# Sequential optimization of a nanobody against a DUF1902 domain-containing protein

The target was a DUF1902 domain-containing protein from Nitrospirota, and the sequence used may be a single domain of it. The binder was a nanobody of 126 residues, which recognizes its target mainly through three loops, CDR1, CDR2 and CDR3. Both chains are numbered sequentially from their first residue, so binder positions do not follow an antibody numbering scheme.

Target sequence: MDDKNYLFAIRHRDGGVTLYIDEAYAQERGADMSKLVKIEIPKDLFINGTVQQVREYVANYLEALETGSAKG

Starting nanobody: QVQLQESGGGLVQAGGSLRLSCAASGSIPGRILMGWYRQAPGKEREFVAGIFSNGNLYYADSVKGRFTISRDNAKNTVYLQMNSLKPEDTAVYYCAVRQIDDDYDSSRYNKLISYWGQGTQVTVSS

The starting design had no reliable modelled placement on the target, so its individual contacts could not be read. In each round, one or two mutations were made in the best design so far, called the template. Structures and outcomes alike were computed: every effect is a structure prediction model's score for the interface, and none has been confirmed by experiment.

## 1. Round 1: R31I/R98N

R31I in CDR1 and R98N in CDR3 were tested together, and predicted binding was essentially unchanged. The template stayed as it was. Both mutations removed a positive charge, one for a nonpolar side chain and the other for a neutral polar one. Neither the arginines nor their replacements had a dependable position against the target, so the contacts do not explain the result.

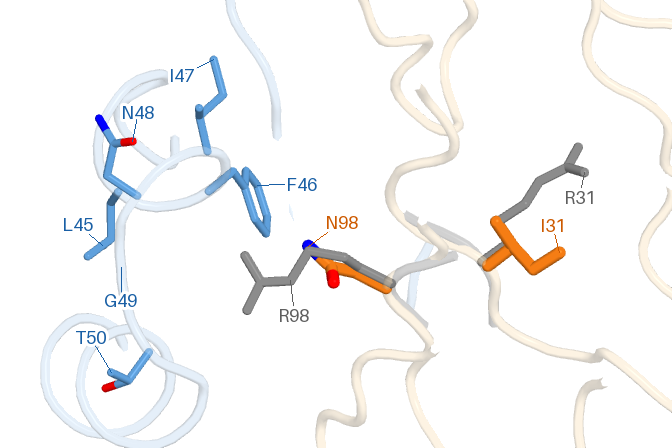
Close-up of R31I and R98N near target residues Leu45 to Thr50, with the old side chains in gray, the new ones in orange and the target's residues in blue. Dashes in these pictures mark polar contacts in a single prediction; a bond that most other predictions lack is treated as absent in the text.

## 2. Round 2: S53T/Y58F

This round joined two conservative CDR2 mutations, S53T and Y58F. The pair was computed to be neutral, and the starting design remained the template. Threonine adds a methyl group to serine, while phenylalanine keeps tyrosine's ring without its hydroxyl. The small size of both changes may be why little moved, but no trustworthy contacts were available before or after.

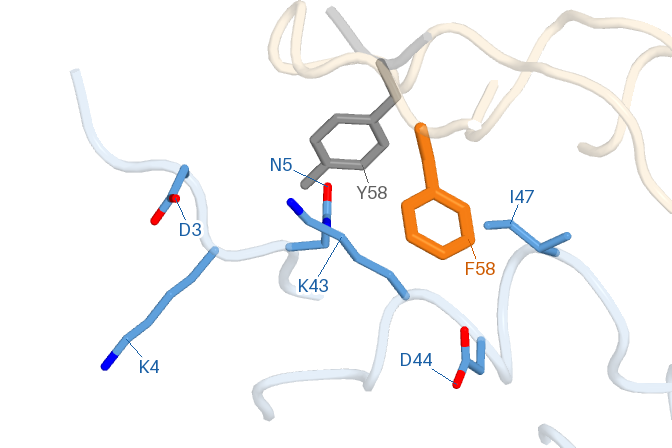
Close-up of Y58F near target residues Asp3, Lys4, Asn5, Lys43, Asp44 and Ile47.

## 3. Round 3: F52L

F52L, also in CDR2, left the modelled interaction about as strong as before, and it was not carried forward. The mutation exchanged an aromatic side chain for a smaller aliphatic one, keeping the position nonpolar. That shared character may account for the similar result, although neither residue was confidently placed on the target.

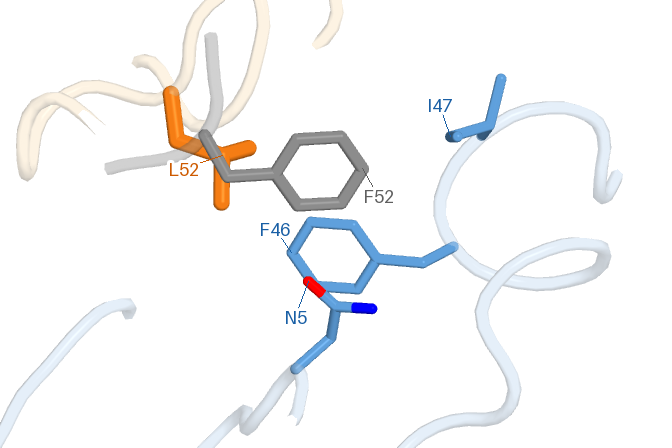
Close-up of F52L near target residues Asn5, Phe46 and Ile47.

## 4. Round 4: I100M/Y109T

I100M and Y109T both lie in CDR3. Together they made no clear difference to predicted binding, and the template did not change. Methionine preserves the nonpolar character of Ile100, whereas threonine is much smaller than Tyr109 and lacks its ring. With no settled pose for either version, the separate effects cannot be judged.

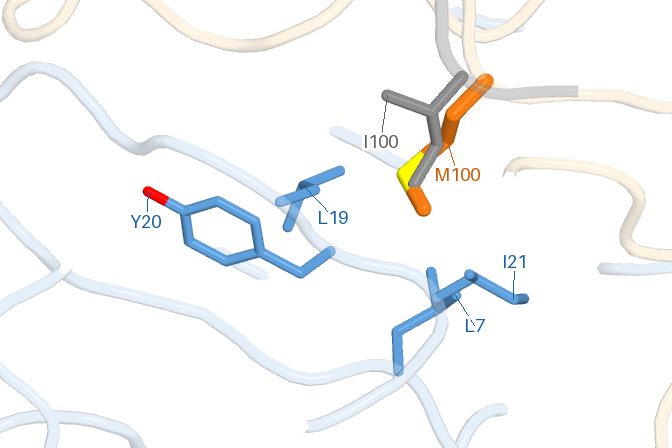
Close-up of I100M near target residues Leu7, Leu19, Tyr20 and Ile21.

## 5. Round 5: Y58V/L112I

Here Y58V in CDR2 accompanied L112I in CDR3, and the combination was computed to be neither favorable nor unfavorable. The starting design was kept again. Y58V removed a ring and a hydroxyl; L112I only changed the branching of an aliphatic side chain. The model still gave no firm contacts for these positions, so the outcome has no structural explanation.

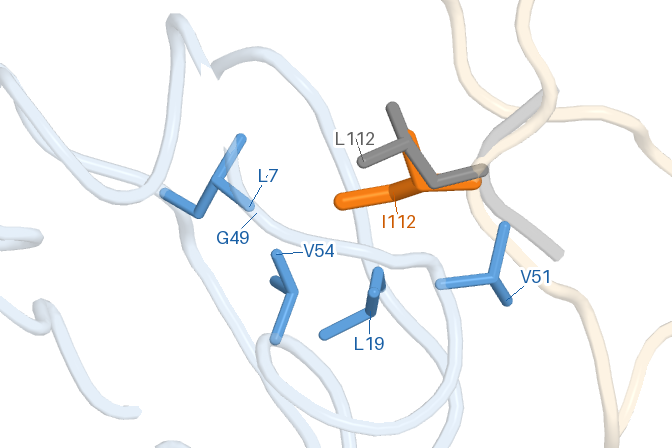
Close-up of L112I near target residues Leu7, Leu19, Gly49, Val51 and Val54.

## 6. Round 6: P29Y

P29Y in CDR1 was computed to be favorable, a plain improvement, and became part of the template. Pro29 had no confident contact, but Tyr29 was modelled against the target's Tyr25 and Arg29. A likely reason is that the aromatic ring offers a broader contact surface than proline. Other binder residues could now be placed on the target as well.

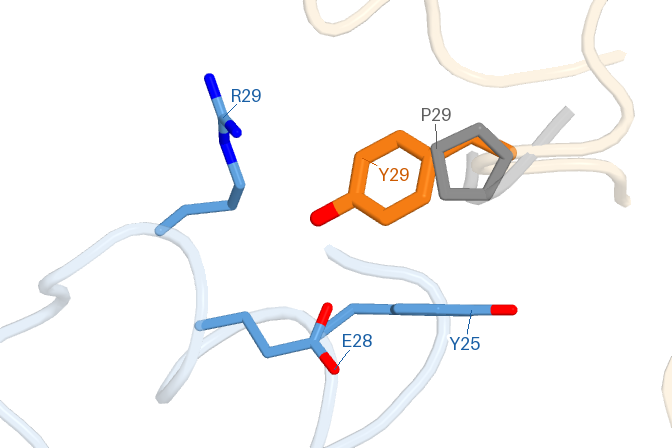
Close-up of P29Y near target residues Tyr25, Glu28 and Arg29.

## 7. Round 7: Y29F

At the same CDR1 position, Y29F gave predicted binding about equal to the template's, so Tyr29 was retained. The tyrosine had packed against target Tyr25 and Arg29; the phenylalanine kept Tyr25 and met Glu28 instead. The result suggests that the ring matters more here than the hydroxyl.

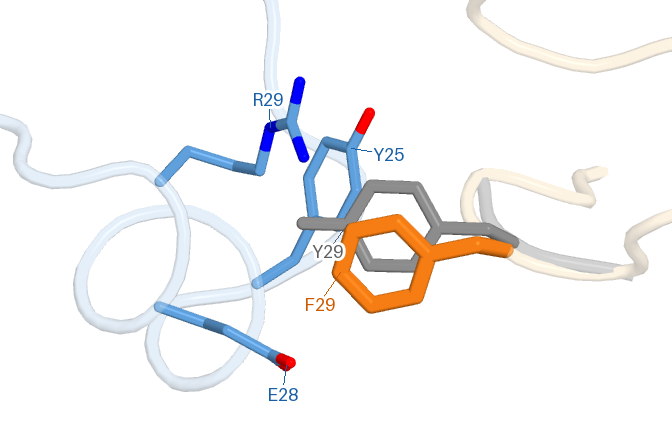
Close-up of Y29F near target residues Tyr25, Glu28 and Arg29.

## 8. Round 8: I32E/F52H

I32E in CDR1 was paired with F52H in CDR2, and the modelled interaction became far weaker. The pair was dropped. In the template, Ile32 packed against the target's Leu7 and Phe46, while Phe52 lay against Asn5, Phe46 and Ile47. Neither replacement had a confident placement. Glutamate's negative charge is probably a poor match for Leu7 and Phe46, but the loss cannot be divided between the two mutations.

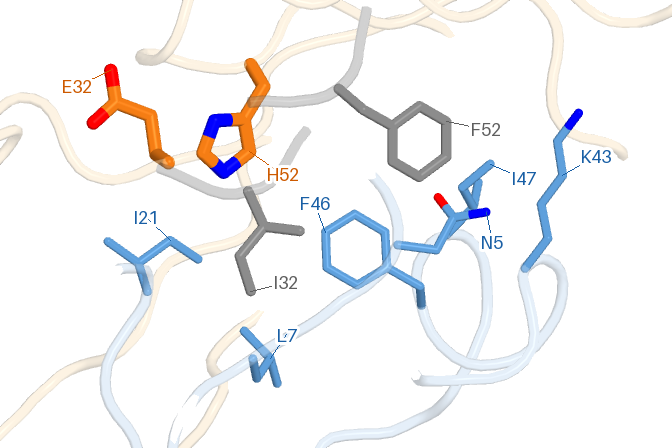
Close-up of I32E and F52H near target residues Asn5, Leu7, Ile21, Lys43, Phe46 and Ile47.

## 9. Round 9: F52M

F52M, a single CDR2 mutation, left predicted binding much the same, and Phe52 stayed in the template. Met52 still packed against the target's Phe46 but no longer against Asn5 or Ile47. Retaining a nonpolar partner for Phe46 may have been enough to hold the prediction level.

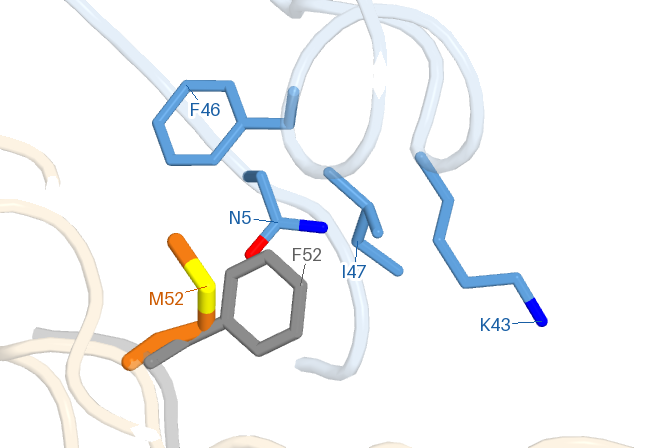
Close-up of F52M near target residues Asn5, Lys43, Phe46 and Ile47.

## 10. Round 10: Y58A

Y58A in CDR2 was also computed to be roughly neutral, and was not kept. This is surprising from the contacts. Tyr58 had packed on the target's Asp3 and Lys43, with side-chain hydrogen bonds to Asn5 and to the backbone of Asp3; Ala58 made only slight contact with Lys43 and Ile47. Binder Asn56 gained a hydrogen bond to the backbone of Lys4, but Ile32 lost Leu7 and Tyr109 lost Gly16. These changes do not clearly explain the unchanged prediction.

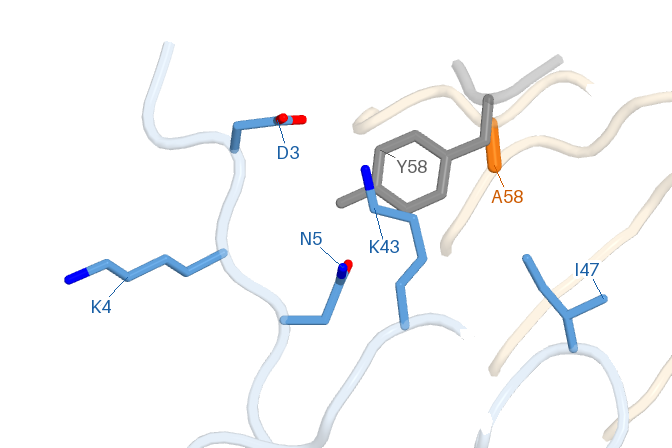
Close-up of Y58A near target residues Asp3, Lys4, Asn5, Lys43 and Ile47.

## 11. Round 11: Y58S

With Y58S, the modelled interaction was again neither clearly stronger nor clearly weaker, and Tyr58 remained. Ser58 kept only a light touch on the target's Lys43 and Ile47, without the tyrosine's hydrogen bonds. Binder Tyr29 also lost its packing on target Arg29. Taken with Y58A, this suggests that the bonds of Tyr58 added little to the prediction in this template.

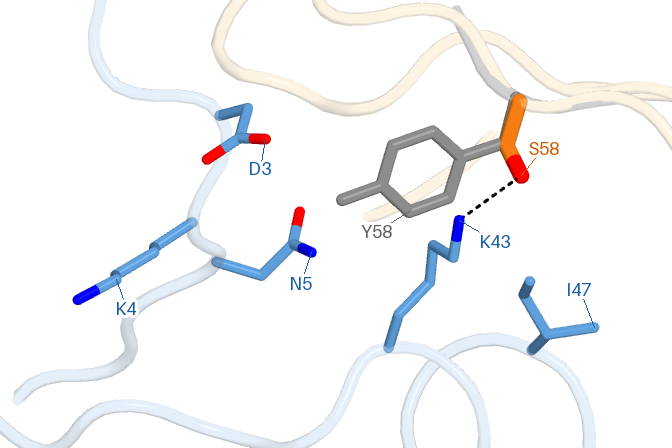
Close-up of Y58S near target residues Asp3, Lys4, Asn5, Lys43 and Ile47.

## 12. Round 12: L33I/L112R

L33I in CDR1 and L112R in CDR3 were made together, and predicted binding was plainly weaker. The template was left alone. Leu33 had made only marginal contact with the target's Phe46 and Ile47, whereas Leu112 packed against Val51 and Val54. Neither new residue was confidently placed. Arginine's charge probably suits the two valines poorly, though L33I may have contributed.

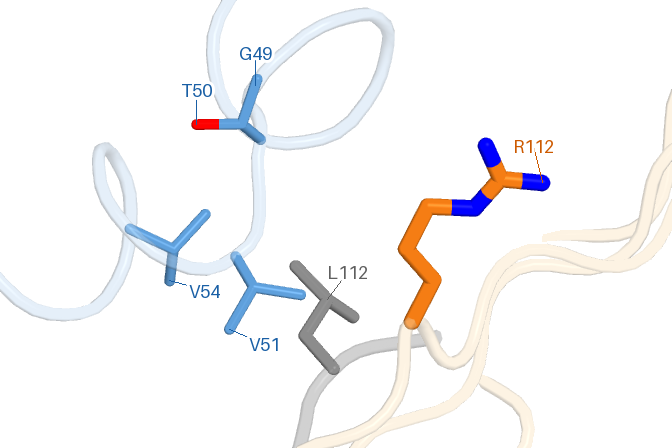
Close-up of L112R, with the variant laid onto the earlier design's pose, near target residues Gly49, Thr50, Val51 and Val54.

## 13. Round 13: F52K/D102Y

F52K in CDR2 and D102Y in CDR3 were computed to be highly favorable as a pair, and both entered the template. Phe52 had packed on the target's Asn5, Phe46 and Ile47. Lys52 kept Phe46 and added a salt bridge with Asp3 and hydrogen bonds to Asn5 and the backbone of Lys4. Asp102 gave up a salt bridge with target Arg29; Tyr102 instead packed on Arg29 and Tyr20 and hydrogen-bonded to the backbone of Ile21.

Elsewhere, Ile32 exchanged Leu7 for Ile21, and Arg98 gained a hydrogen bond to the backbone of Leu45. The opposite charges of Lys52 and Asp3 offer a plausible reason for part of the gain, but the two mutations were not separated.

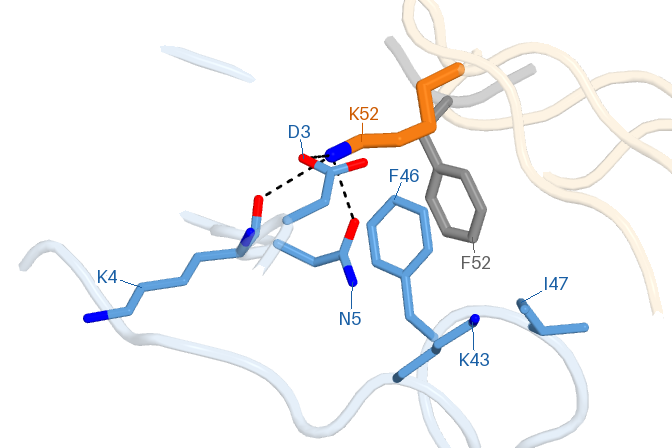
Close-up of F52K near target residues Asp3, Lys4, Asn5, Lys43, Phe46 and Ile47.

## 14. Round 14: K52Q/L112G

K52Q in CDR2 was combined with L112G in CDR3, giving a plainly weaker modelled interaction. Lys52 and Leu112 were therefore retained. Gln52 still packed on the target's Phe46 but lost the salt bridge with Asp3 and both hydrogen bonds. Gly112 merely grazed Val51, where Leu112 had packed on Val54.

Binder Tyr58 moved from Asp3 to Phe46 and the backbone of Asn5, Asn56 gained Lys4, and Ile32 lost Ile21. Loss of charge at position 52 is a reasonable partial explanation, with the share due to L112G unknown.

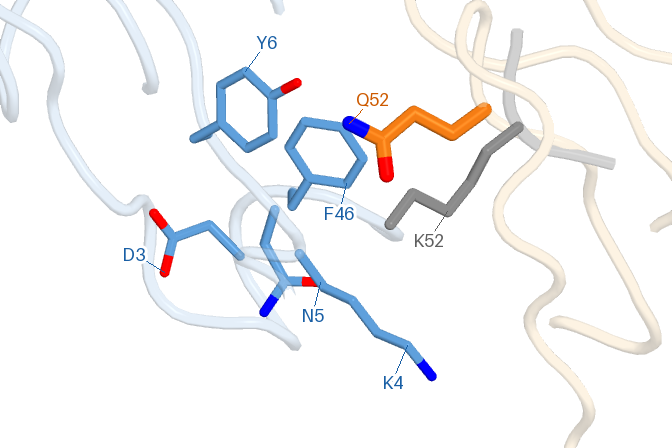
Close-up of K52Q near target residues Asp3, Lys4, Asn5, Tyr6 and Phe46.

## 15. Round 15: I32T/R108Y

I32T in CDR1 and R108Y in CDR3 together made predicted binding far weaker, and neither was carried forward. Ile32 had packed against the target's Ile21 and Phe46, and Arg108 against Asp14. Both replacements lacked a confident placement. Threonine is smaller and more polar than isoleucine, which may suit that nonpolar pair less well, but R108Y could also have been responsible.

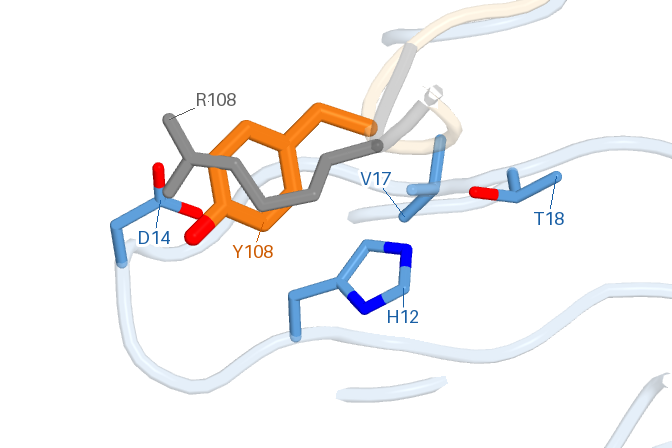
Close-up of R108Y near target residues His12, Asp14, Val17 and Thr18.

## 16. Round 16: K111S/L112I

The neighboring CDR3 mutations K111S and L112I produced a much stronger modelled interaction, and the pair joined the template. Lys111 had packed on the target's Val51; Ser111 kept that contact and added a side-chain hydrogen bond to the Val51 backbone. Leu112 had packed on Val54, and Ile112 reached Leu7 as well.

Binder Leu33 and Tyr58 gained packing on Phe46, and Ile100 gained Leu7. In exchange, Tyr29 lost Arg29, Ile32 lost Ile21, and Lys52 lost its bond to the Lys4 backbone. Replacing a charged side chain beside Val51 with a small polar one may have helped, but neither mutation was isolated.

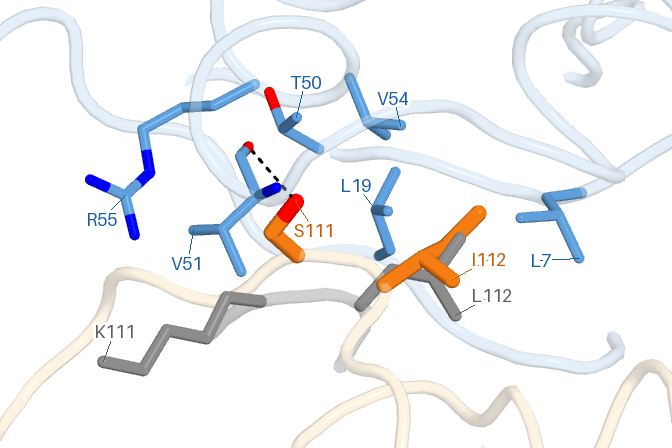
Close-up of K111S and L112I near target residues Leu7, Leu19, Thr50, Val51, Val54 and Arg55.

## 17. Round 17: I32L/S107P

I32L in CDR1 and S107P in CDR3 left predicted binding nearly unchanged, so the template stood. Ile32 had packed on the target's Phe46; Leu32 did so too and added Ile21. Ser107 had no steady contact, while the backbone of Pro107 hydrogen-bonded to Thr18. The similar size and nonpolar character of leucine and isoleucine fit a neutral result, although the extra contacts brought no clear predicted benefit.

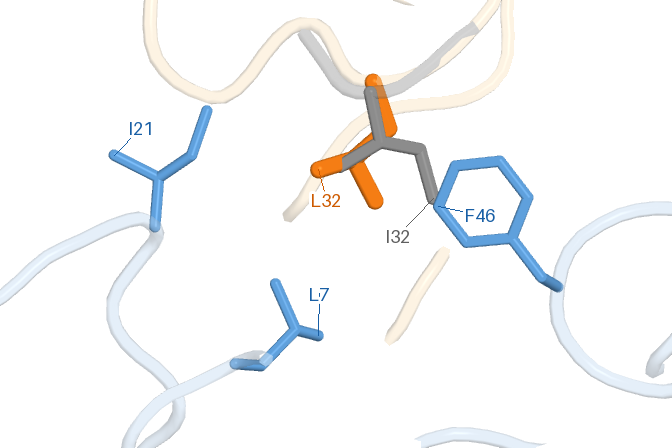
Close-up of I32L near target residues Leu7, Ile21 and Phe46.

## 18. Round 18: S53Y

S53Y in CDR2 was computed to have little net effect, and Ser53 was kept. The serine had no lasting contact with the target. Tyr53 packed on Ile21 and Phe46, and its side chain hydrogen-bonded to the backbone of Tyr6. Meanwhile, binder Ile112 lost its packing on Leu7, which may have offset part of the gain.

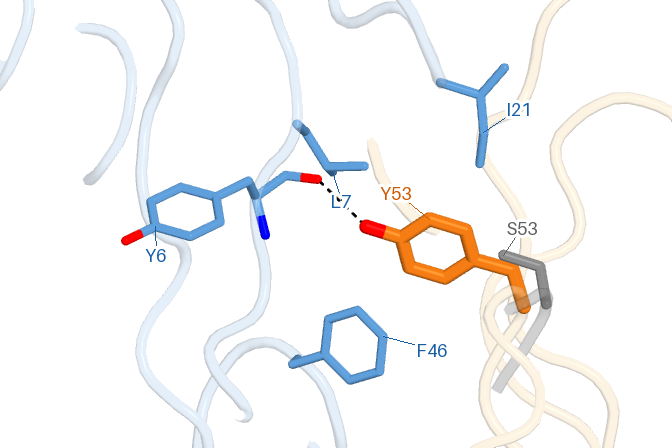
Close-up of S53Y near target residues Tyr6, Leu7, Ile21 and Phe46.

## 19. Round 19: G30P/N110G

The last round paired G30P in CDR1 with N110G in CDR3; the modelled interaction was about as strong as the template's, and the pair was set aside. Gly30 had only skimmed the target's Ile21, whereas Pro30 packed on Ile21 and Tyr25. Asn110 had shared a backbone-to-backbone hydrogen bond with Val17, packed on Thr18 and Leu19, and bonded through its side chain to the Leu19 backbone. Gly110 retained only faint contact with Val17 and Leu19.

Ile32 gained Ile21. Tyr58 exchanged Phe46 for Asn5, Ile100 lost Leu7, and the Tyr102 hydrogen bond shifted from the Ile21 backbone to that of Leu19. The new Pro30 packing may have compensated for some losses, but the contacts do not settle the matter.

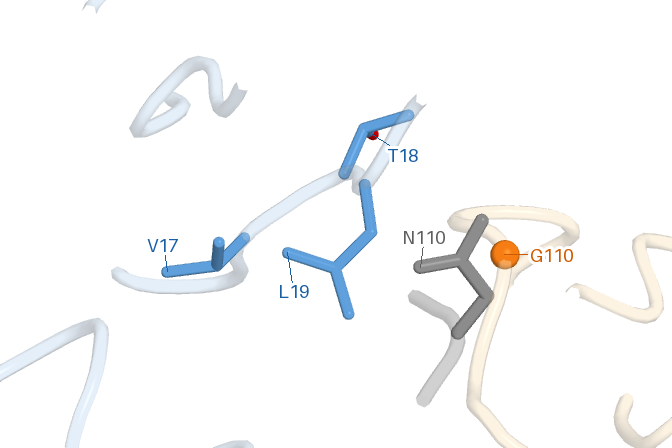
Close-up of N110G near target residues Val17, Thr18 and Leu19.

## The final design

The best design was the template established in round 16. It carried P29Y, F52K, D102Y, K111S and L112I, and its predicted binding was far stronger than that of the starting nanobody. Its modelled interface was confident.

Final nanobody: QVQLQESGGGLVQAGGSLRLSCAASGSIYGRILMGWYRQAPGKEREFVAGIKSNGNLYYADSVKGRFTISRDNAKNTVYLQMNSLKPEDTAVYYCAVRQIDYDYDSSRYNSIISYWGQGTQVTVSS

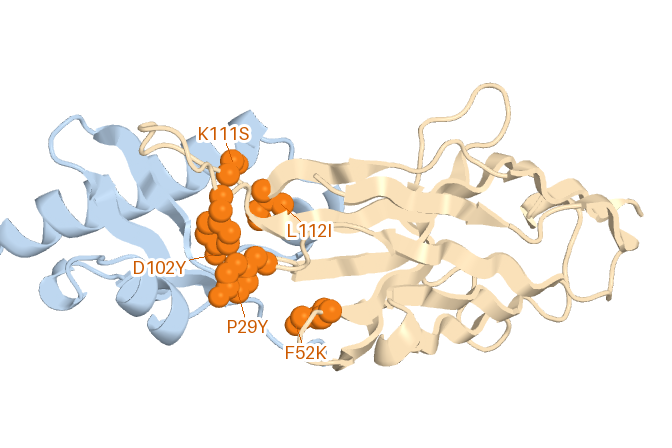
The whole final complex, with the target in pale blue, the binder in pale orange and the side chains that differ from the start shown as orange spheres.

## What this target wants from a binder

The predictions favor nonpolar side chains facing the target's Phe46 and Ile47. Binder position 32 is the clearest case: isoleucine and leucine performed alike, while the glutamate and threonine variants fell sharply, though each had a partner mutation. Ile100 and Ile112 extend the nonpolar contact to Leu7, and Ile112 also meets Val54. At position 112, arginine and glycine are best avoided, with the caution that both were tested in pairs.

Beside this patch, the predictions favor a positive charge at position 52, where lysine can pair with target Asp3 and still pack on Phe46. Its gain arrived together with Tyr102, whose ring packs on Tyr20 and Tyr25. An aromatic residue is also favored at position 29, where tyrosine and phenylalanine were equivalent. At position 111, a small polar serine that can bond to the Val51 backbone appears suitable, but its effect was never separated from that of Ile112.

Contacts alone are an imperfect guide. Tyr58 could be cut back to alanine or serine without a clear predicted cost before Lys52 was introduced, and added contacts at position 53 brought no clear gain. Arg98 bonds to the backbone from Leu45 to Gly49 in the final model, yet it was mutated only before a confident pose existed, so its importance remains open. The predictions therefore favor preserving the nonpolar core and the charge pairing with Asp3 first, and treating extra peripheral contacts as optional.